# Minibinder mutations against Diphthamide biosynthesis protein 3

Target, Diphthamide biosynthesis protein 3: MSGNYKIETNENFNYGDLEFQFSSYKNFYDEVDIQSFEYEDGYFYFPCPCGDRFEVSLEELKDGEEIATCPSCSLIVKIIYEEDDLLEFEK

Starting binder: GHHLSASELQRIKRAKMRRRFRKRIQETIRLIQLAQRHIRRFQQQLREARQQGGSHSHAEIQLIIRILRLLREILAFFQDKLARLRAKLAAV

Predicted structure:
């Protein structure tokens, strides 16, 4: 997000550290706890303001994914979970 | 898979949810403090660059101003996020 703000000053300042440090700035419409999602057939769903639903699969979360996307618009949300939360959904 | 009552399971899930919100609150506070430190640093560099003894060009002064504007937007964003997280935690 902020990687375009590299600056050189009288101090040794690496602007990439700002990008890393503030990586969550303006990335998401909302951050939603996994317990607020509805689970159906391998997928987690949460209502989108556009009228559709944000979605992300259990398999994507197991691979480290943190984003649920809406198939009808460009909004995204962050799904908040820990690895052990996924155990109750595994066969 | 343990033999816990429905009420015990719900208490455990709420406790996990509160812990996750508290962790995110702590991280958001850290980001606010970090943004504030950067703002103070760049404010000082801007003051030095504007003085005759500074070594910065006009282009560098304008870039510092842009950086400060961005940092203030970042600070406001995380201050709002902190308020929202605290409200969510209180509602659990």
């Amino acid at each position: 997000m902020s990687g375009n703000y590299k600056i050189e000053t009288n101090e040794n300042f690496n602007y990439g550290d700002l990008e890393f440090q503030f990586s969550s700035y303006k990335n998401f419409y909302d951050e939603v706890d996994i317990q607020s999602f509805e689970y159906e057939d391998g997928y987690f769903y949460f209502p989108c303001p556009c009228g559709d639903r944000f979605e992300v699969s259990l398999e994507e979360l197991k691979d480290g994914e943190e984003i649920a996307t809406c198939p009808s618009c460009s909004l995204i949300v962050k799904i908040i979970y820990e690895e052990d939360d996924l155990l109750e959904f595994e066969k | 898979g343990h033999h816990l009552s429905a009420s015990e399971l719900q208490r455990i899930k709420r406790a996990k949810m509160r812990r996750r919100f508290r962790k995110r609150i702590q991280e958001t506070i850290r980001l606010i403090q970090l943004a504030q430190r950067h703002i103070r640093r760049f404010q000082q560099q801007l003051r030095e660059a504007r003085q005759q003894g500074g070594s910065h060009s006009h282009a560098e002064i304008q870039l510092i101003i842009r950086i400060l504007r961005l940092l203030r937007e970042i600070l406001a964003f995380f201050q709002d996020k902190l308020a929202r997280l605290r409200a969510k935690l209180a509602a659990v």

All structures, and all judgments of whether a mutation helped, harmed or preserved binding, were computed rather than measured.

## Step 1: R20→H and F77→M

With R20→H in helix 1 and F77→M in helix 2, predicted affinity held level, and the starting design remained the baseline. Binder R20 had formed salt bridges with target D33 and D85 and packed against I80, Y81 and E82. In a shifted pose, histidine hydrogen-bonded to target E31 and touched K78 and I80, while M77 kept target Y25 but lost K26. A new salt bridge from binder K16 to target D33 may have offset the losses.

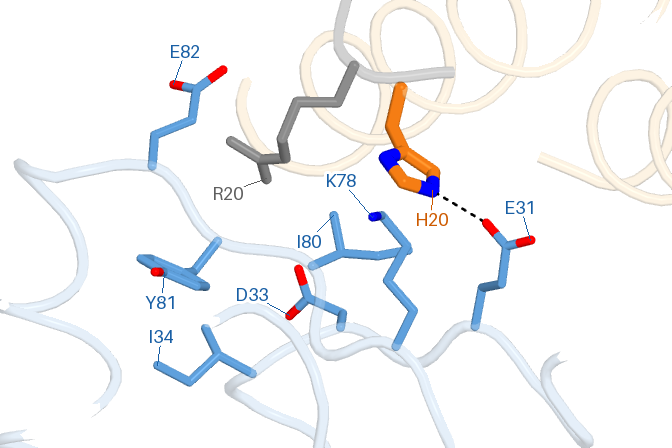
Binder R20→H near target E31, D33, K78 and I80, with the old side chain gray, the new one orange and target residues blue. Each close-up shows one of several predicted models, with close polar atoms joined by dashes; the text counts only contacts that most of the models share.

## Step 2: M17→L

M17→L in helix 1 lowered predicted affinity and was discarded. The binder's methionine had rested against target D33. Branched leucine may have fitted less well than that flexible chain, but the model gave no reliable pose to confirm this.

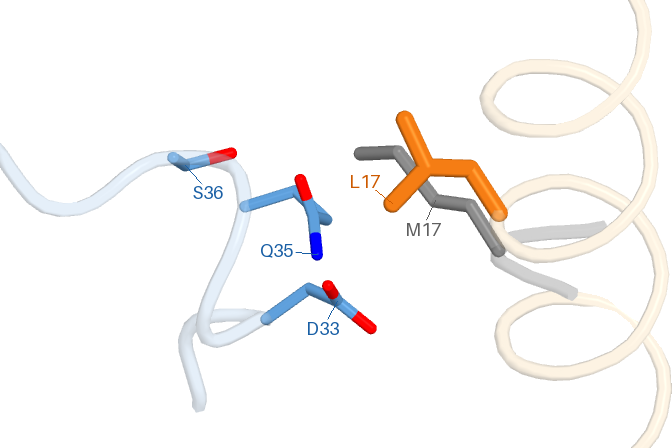
Binder M17→L beside target D33, Q35 and S36.

## Step 3: R20→Q

R20→Q in helix 1 made binding less likely, by the model, and was dropped. Neutral glutamine could not reproduce arginine's salt bridges to target D33 and D85, and no dependable pose emerged. Charge was probably only part of the explanation, since histidine had been tolerated alongside F77→M, with different contacts.

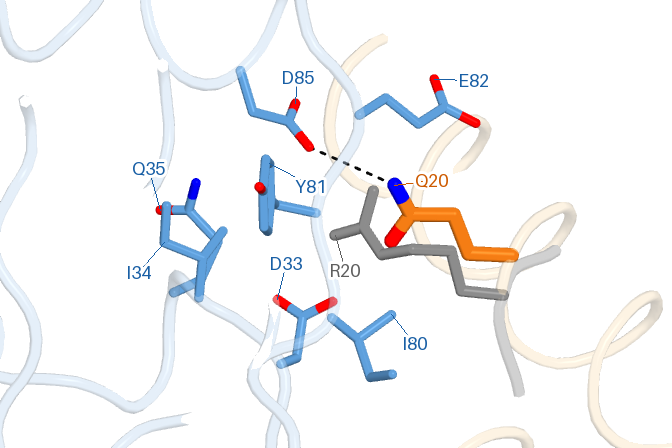
Binder R20→Q among target D33, I80, E82 and D85.

## Step 4: R24→Y and I74→K

Predicted affinity rose with R24→Y in helix 1 and I74→K in helix 2, and this variant became the baseline. Binder position 24 exchanged a salt bridge to target E31 for ring packing against E31 and K78, keeping I80. K74 retained isoleucine's contact with target F22 but not with Y25, and the pose shifted. A broad ring plausibly suited the target's strand surface, and lysine its overall acidity, but neither mutation could be credited alone.

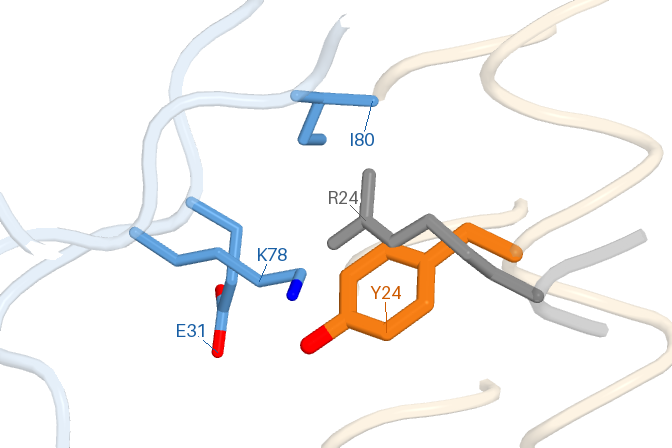
Binder R24→Y against target E31, K78 and I80.

## Step 5: Y24→I

Y24→I in helix 1 reduced predicted affinity, so tyrosine stayed. The binder's ring had spanned target E31, K78 and I80, whereas isoleucine reached only I80. New salt bridges elsewhere did not compensate, suggesting that a short, branched side chain covered too little of this surface.

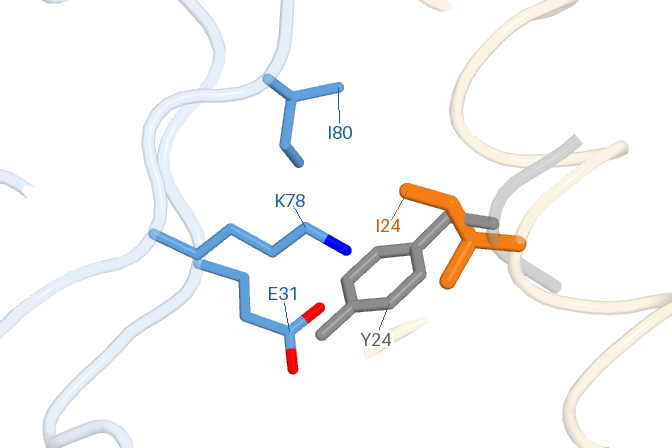
Binder Y24→I facing target E31, K78 and I80.

## Step 6: M17→F and L85→Q

Combining M17→F in helix 1 with L85→Q in helix 2 sharply lowered predicted affinity, and both were rejected. Binder F17 kept target D33 but lost Q35, while Q85 hydrogen-bonded to target E31, which leucine had only grazed. The pose moved, breaking salt bridges from binder R19 to target E82 and binder R20 to target D33. The rigid ring may have been disruptive, although its effect was not isolated.

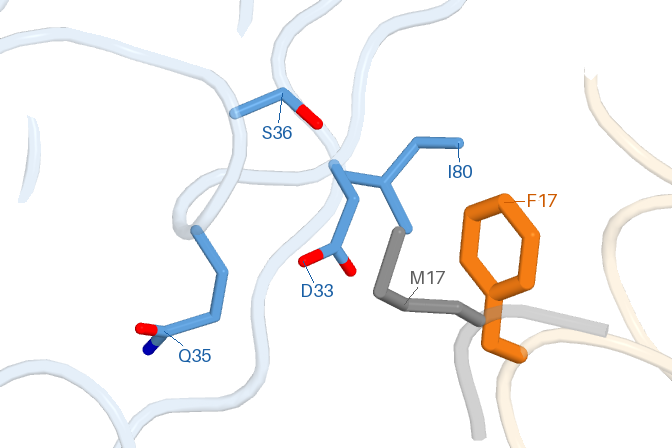
Binder M17→F near target D33, Q35, S36 and I80.

## Step 7: E60→Y

E60→Y in helix 2 left predicted affinity essentially unchanged, and the baseline stood. The binder's glutamate had lain against I7 in a target loop. Tyrosine only brushed that residue, so its ring apparently added little useful packing.

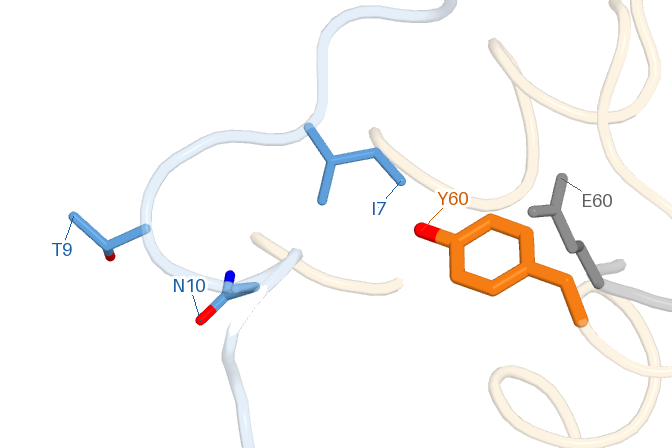
Binder E60→Y beside target I7, T9 and N10.

## Step 8: E60→F

The model rated E60→F in helix 2 about as likely to bind as the baseline, which was retained. Phenylalanine traded the contact with target I7 for T9 and N10. These polar loop residues probably offered little reward for a hydrophobic ring.

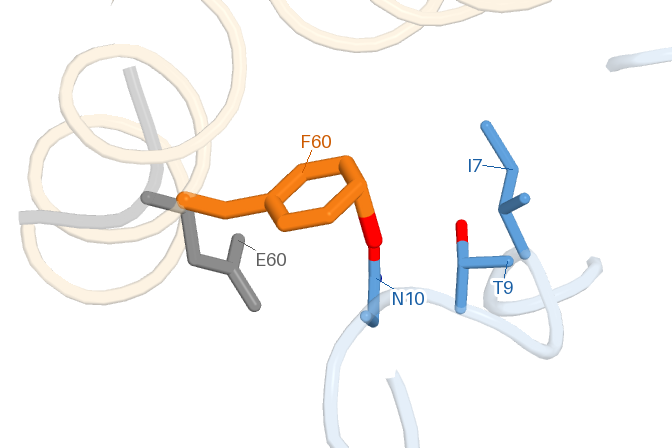
Binder E60→F alongside target I7, T9 and N10.

## Step 9: K81→V

K81→V in helix 2 raised predicted affinity and was carried into the baseline. Valine replaced lysine's salt bridge to target E31 with simple packing. As the pose shifted, binder F77 gained target F28 and binder L85 settled against target E31, while binder L34 and A35 left target F22. The smaller side chain may have let this end of helix 2 sit more snugly.

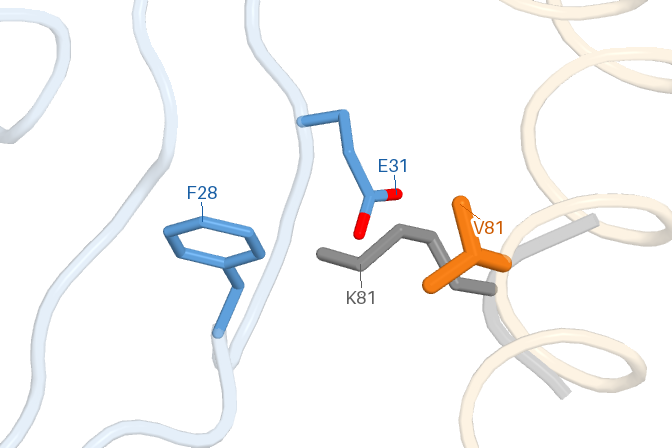
Binder K81→V next to target F28 and E31.

## Step 10: E60→L and L63→F

E60→L and L63→F, both in helix 2, preserved predicted affinity and were not adopted. Neither binder position had a persistent target contact in the baseline. L60 still had none, and F63 reached target Y15, an aromatic pairing that brought no evident net benefit.

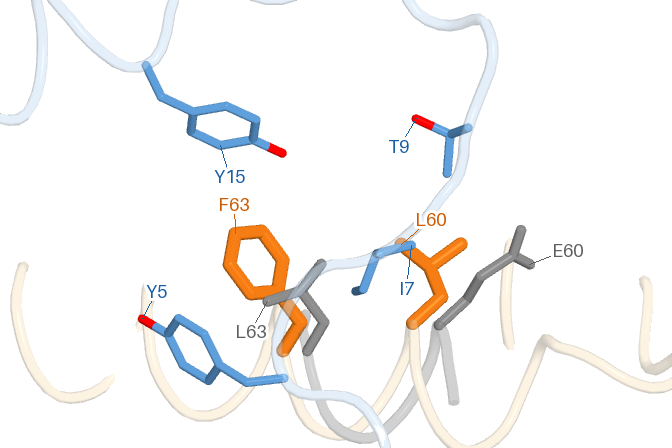
Binder L63→F and E60→L near target Y5, I7, T9 and Y15.

## Step 11: R20→Y and L34→F

Predicted affinity fell steeply with R20→Y and L34→F, both in helix 1, and the pair was discarded. Binder R20 had bridged to target D33 and D85, whereas L34 had lacked a stable contact. No trustworthy pose was obtained. Losing arginine was a plausible cause, given step 3, but phenylalanine could also have contributed.

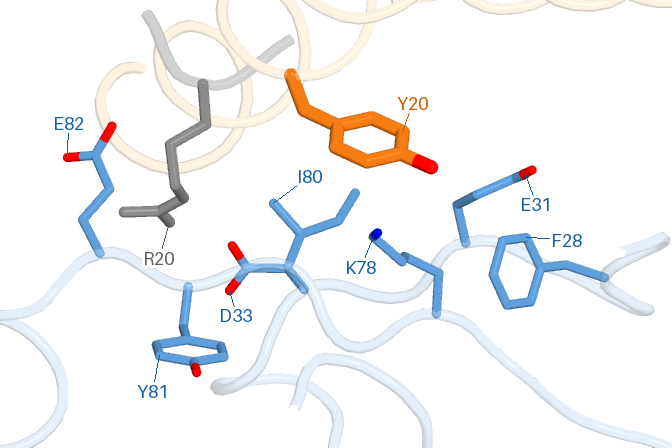
Binder R20→Y among target E31, D33, I80 and E82.

## Step 12: Y24→M and E60→V

Y24→M in helix 1 with E60→V in helix 2 made little difference to predicted affinity, leaving the baseline in place. Binder M24 packed against target K78 and I80 as tyrosine had, and V60 scarcely met target I7. In the shifted pose, binder L34 and A35 regained target F22. Methionine's success in reaching K78, unlike isoleucine, suggested that length could substitute for a ring.

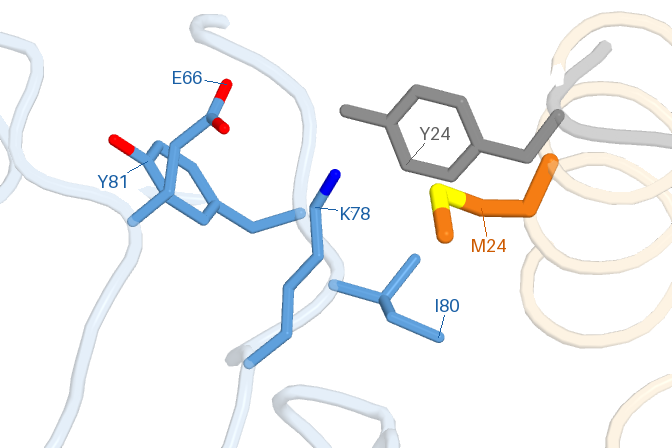
Binder Y24→M against target E66, K78, I80 and Y81.

## Step 13: K13→R

K13→R in helix 1 had no appreciable effect on predicted affinity and was not kept. Although the pose shifted, arginine lay against target Q35 just as lysine had. The two long, positive side chains appeared interchangeable here.

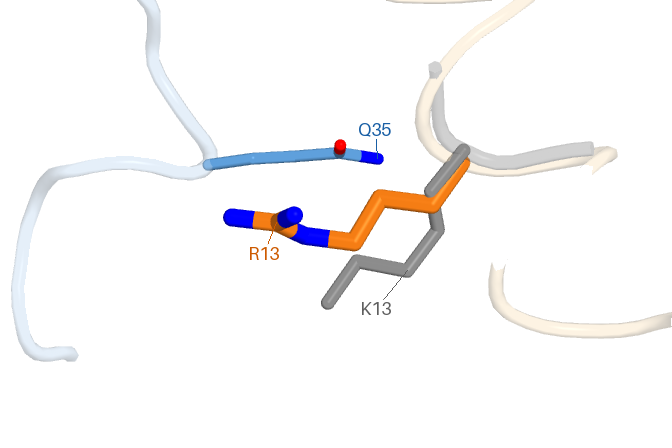
Binder K13→R beside target Q35.

## Step 14: F78→M

With F78→M in helix 2, the binder was about equally likely to bind, by the model, so phenylalanine stayed. Binder F78 had no consistent contact in the baseline, while methionine touched target F22 and Y25. The pose shifted, and binder Y24 and T28 also reached target Y25. The contacts did not explain why these additions brought no gain.

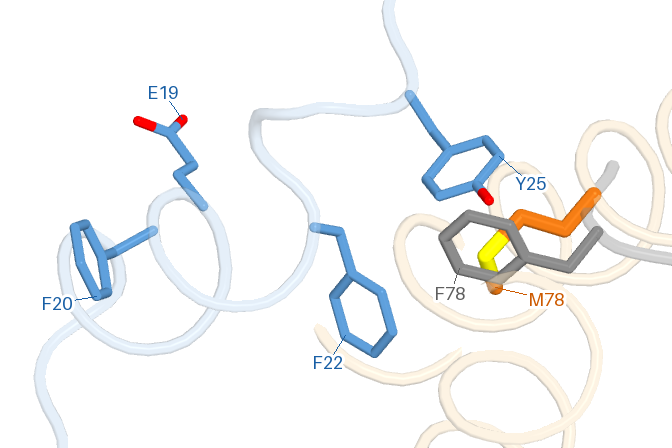
Binder F78→M near target E19, F20, F22 and Y25.

## Step 15: Y24→Q

Y24→Q in helix 1 caused a large drop in predicted affinity and was rejected. Tyrosine had covered target K78 and I80, and the glutamine variant could not be placed with confidence. Because methionine, of similar length, had been tolerated, the polar amide probably suited this largely nonpolar contact poorly.

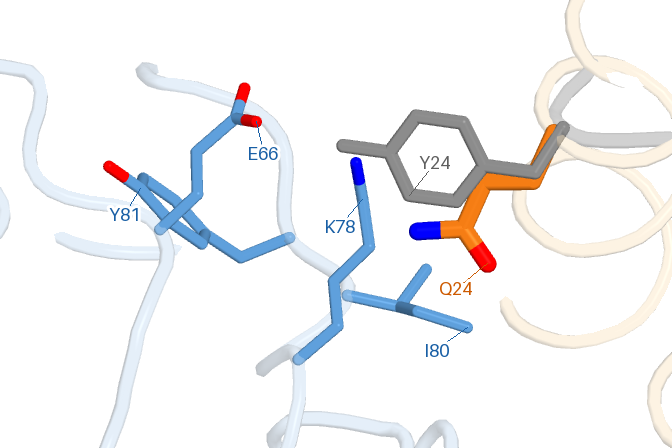
Binder Y24→Q, laid onto the baseline's pose, near target E66, K78, I80 and Y81.

## Step 16: V81→F

After V81→F in helix 2, the binder was far less likely to bind, by the model, and valine was retained. Valine had touched only target E31, whereas phenylalanine also reached Y25, F28 and K78. However, the pose shifted, separating binder F77 from target N27 and F28, and binder K88 from target E31. The bulky ring seemed to win its contacts at its neighbors' expense.

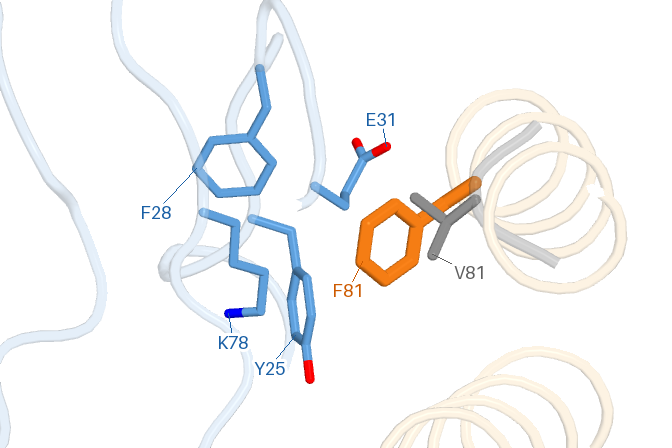
Binder V81→F among target Y25, F28, E31 and K78.

## Step 17: L63→H and K74→E

L63→H and K74→E, both in helix 2, cut predicted affinity severely and were dropped. Binder L63 had made no lasting contact, and K74 had only skimmed target K26 and N27. With no credible pose, the contacts offered no explanation. Reversing a positive charge against an acidic target may have been costly, but histidine's share remained unknown.

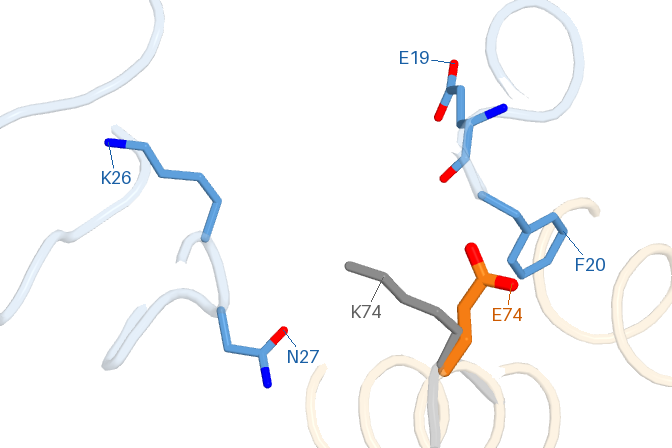
Binder K74→E, laid onto the baseline's pose, near target E19, F20, K26 and N27.

## Step 18: L34→Y

L34→Y in helix 1 increased predicted affinity and joined the baseline. Leucine had lacked a regular partner, but tyrosine packed against target I7, T9, N10, E11, L18 and F22 and hydrogen-bonded to the N10 backbone. Binder R37 gained a salt bridge to target E11, and binder R41 a hydrogen bond to the target F13 backbone. A ring with a polar tip seemed well suited to this meeting of loop backbone and hydrophobic helix face.

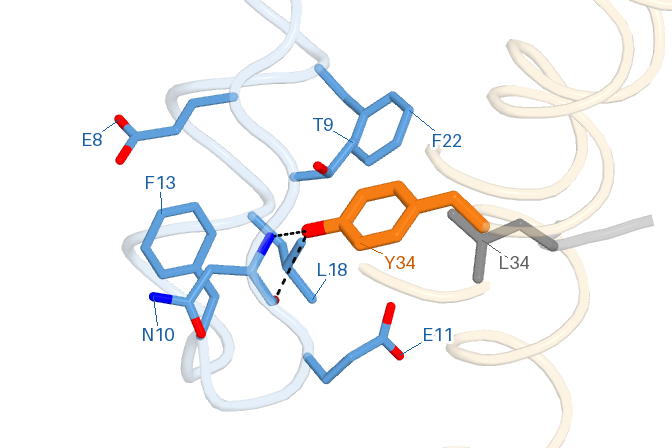
Binder L34→Y among target T9, N10, E11, L18 and F22.

## Final design

The best design carried R24→Y, L34→Y, I74→K and K81→V. Its predicted affinity was far above that of the starting binder, and its interface was modelled with confidence.

Final binder: GHHLSASELQRIKRAKMRRRFRKYIQETIRLIQYAQRHIRRFQQQLREARQQGGSHSHAEIQLIIRILRLLREKLAFFQDVLARLRAKLAAV

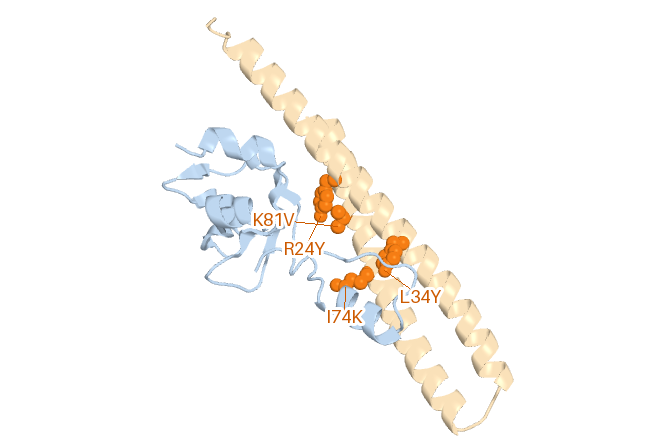
The whole final complex, with the target pale blue, the binder pale orange and side chains that differ from the start as orange spheres.

## What the target wants from a binder

The predictions favored hydrophobic coverage of target Y15, L18, F22, Y25 and F28, supplied by binder F42, L63, I64, I67, L70, L71, F77 and F78. Around this core, positive side chains met the target's acids, notably binder R20 at target D33 and D85, and binder K88 at target D30 and E31.

On the binder, the model preferred tyrosine at 34 to engage the target's N10 loop, a long, largely nonpolar tyrosine or methionine at 24 to cover target K78 and I80, and compact valine at 81. Methionine at 17, arginine at 20 and lysine at 74 were worth keeping, although K74 was never tested alone. Positions 13, 60 and 78 tolerated the replacements tried without benefit.

The predictions argued against leucine at binder position 17, glutamine at 20, isoleucine or glutamine at 24, and phenylalanine at 81. M17→F, R20→Y and K74→E were also suspect, though each was tried only with a second mutation. Extra contacts alone did not ensure higher predicted affinity, particularly when they displaced neighboring ones.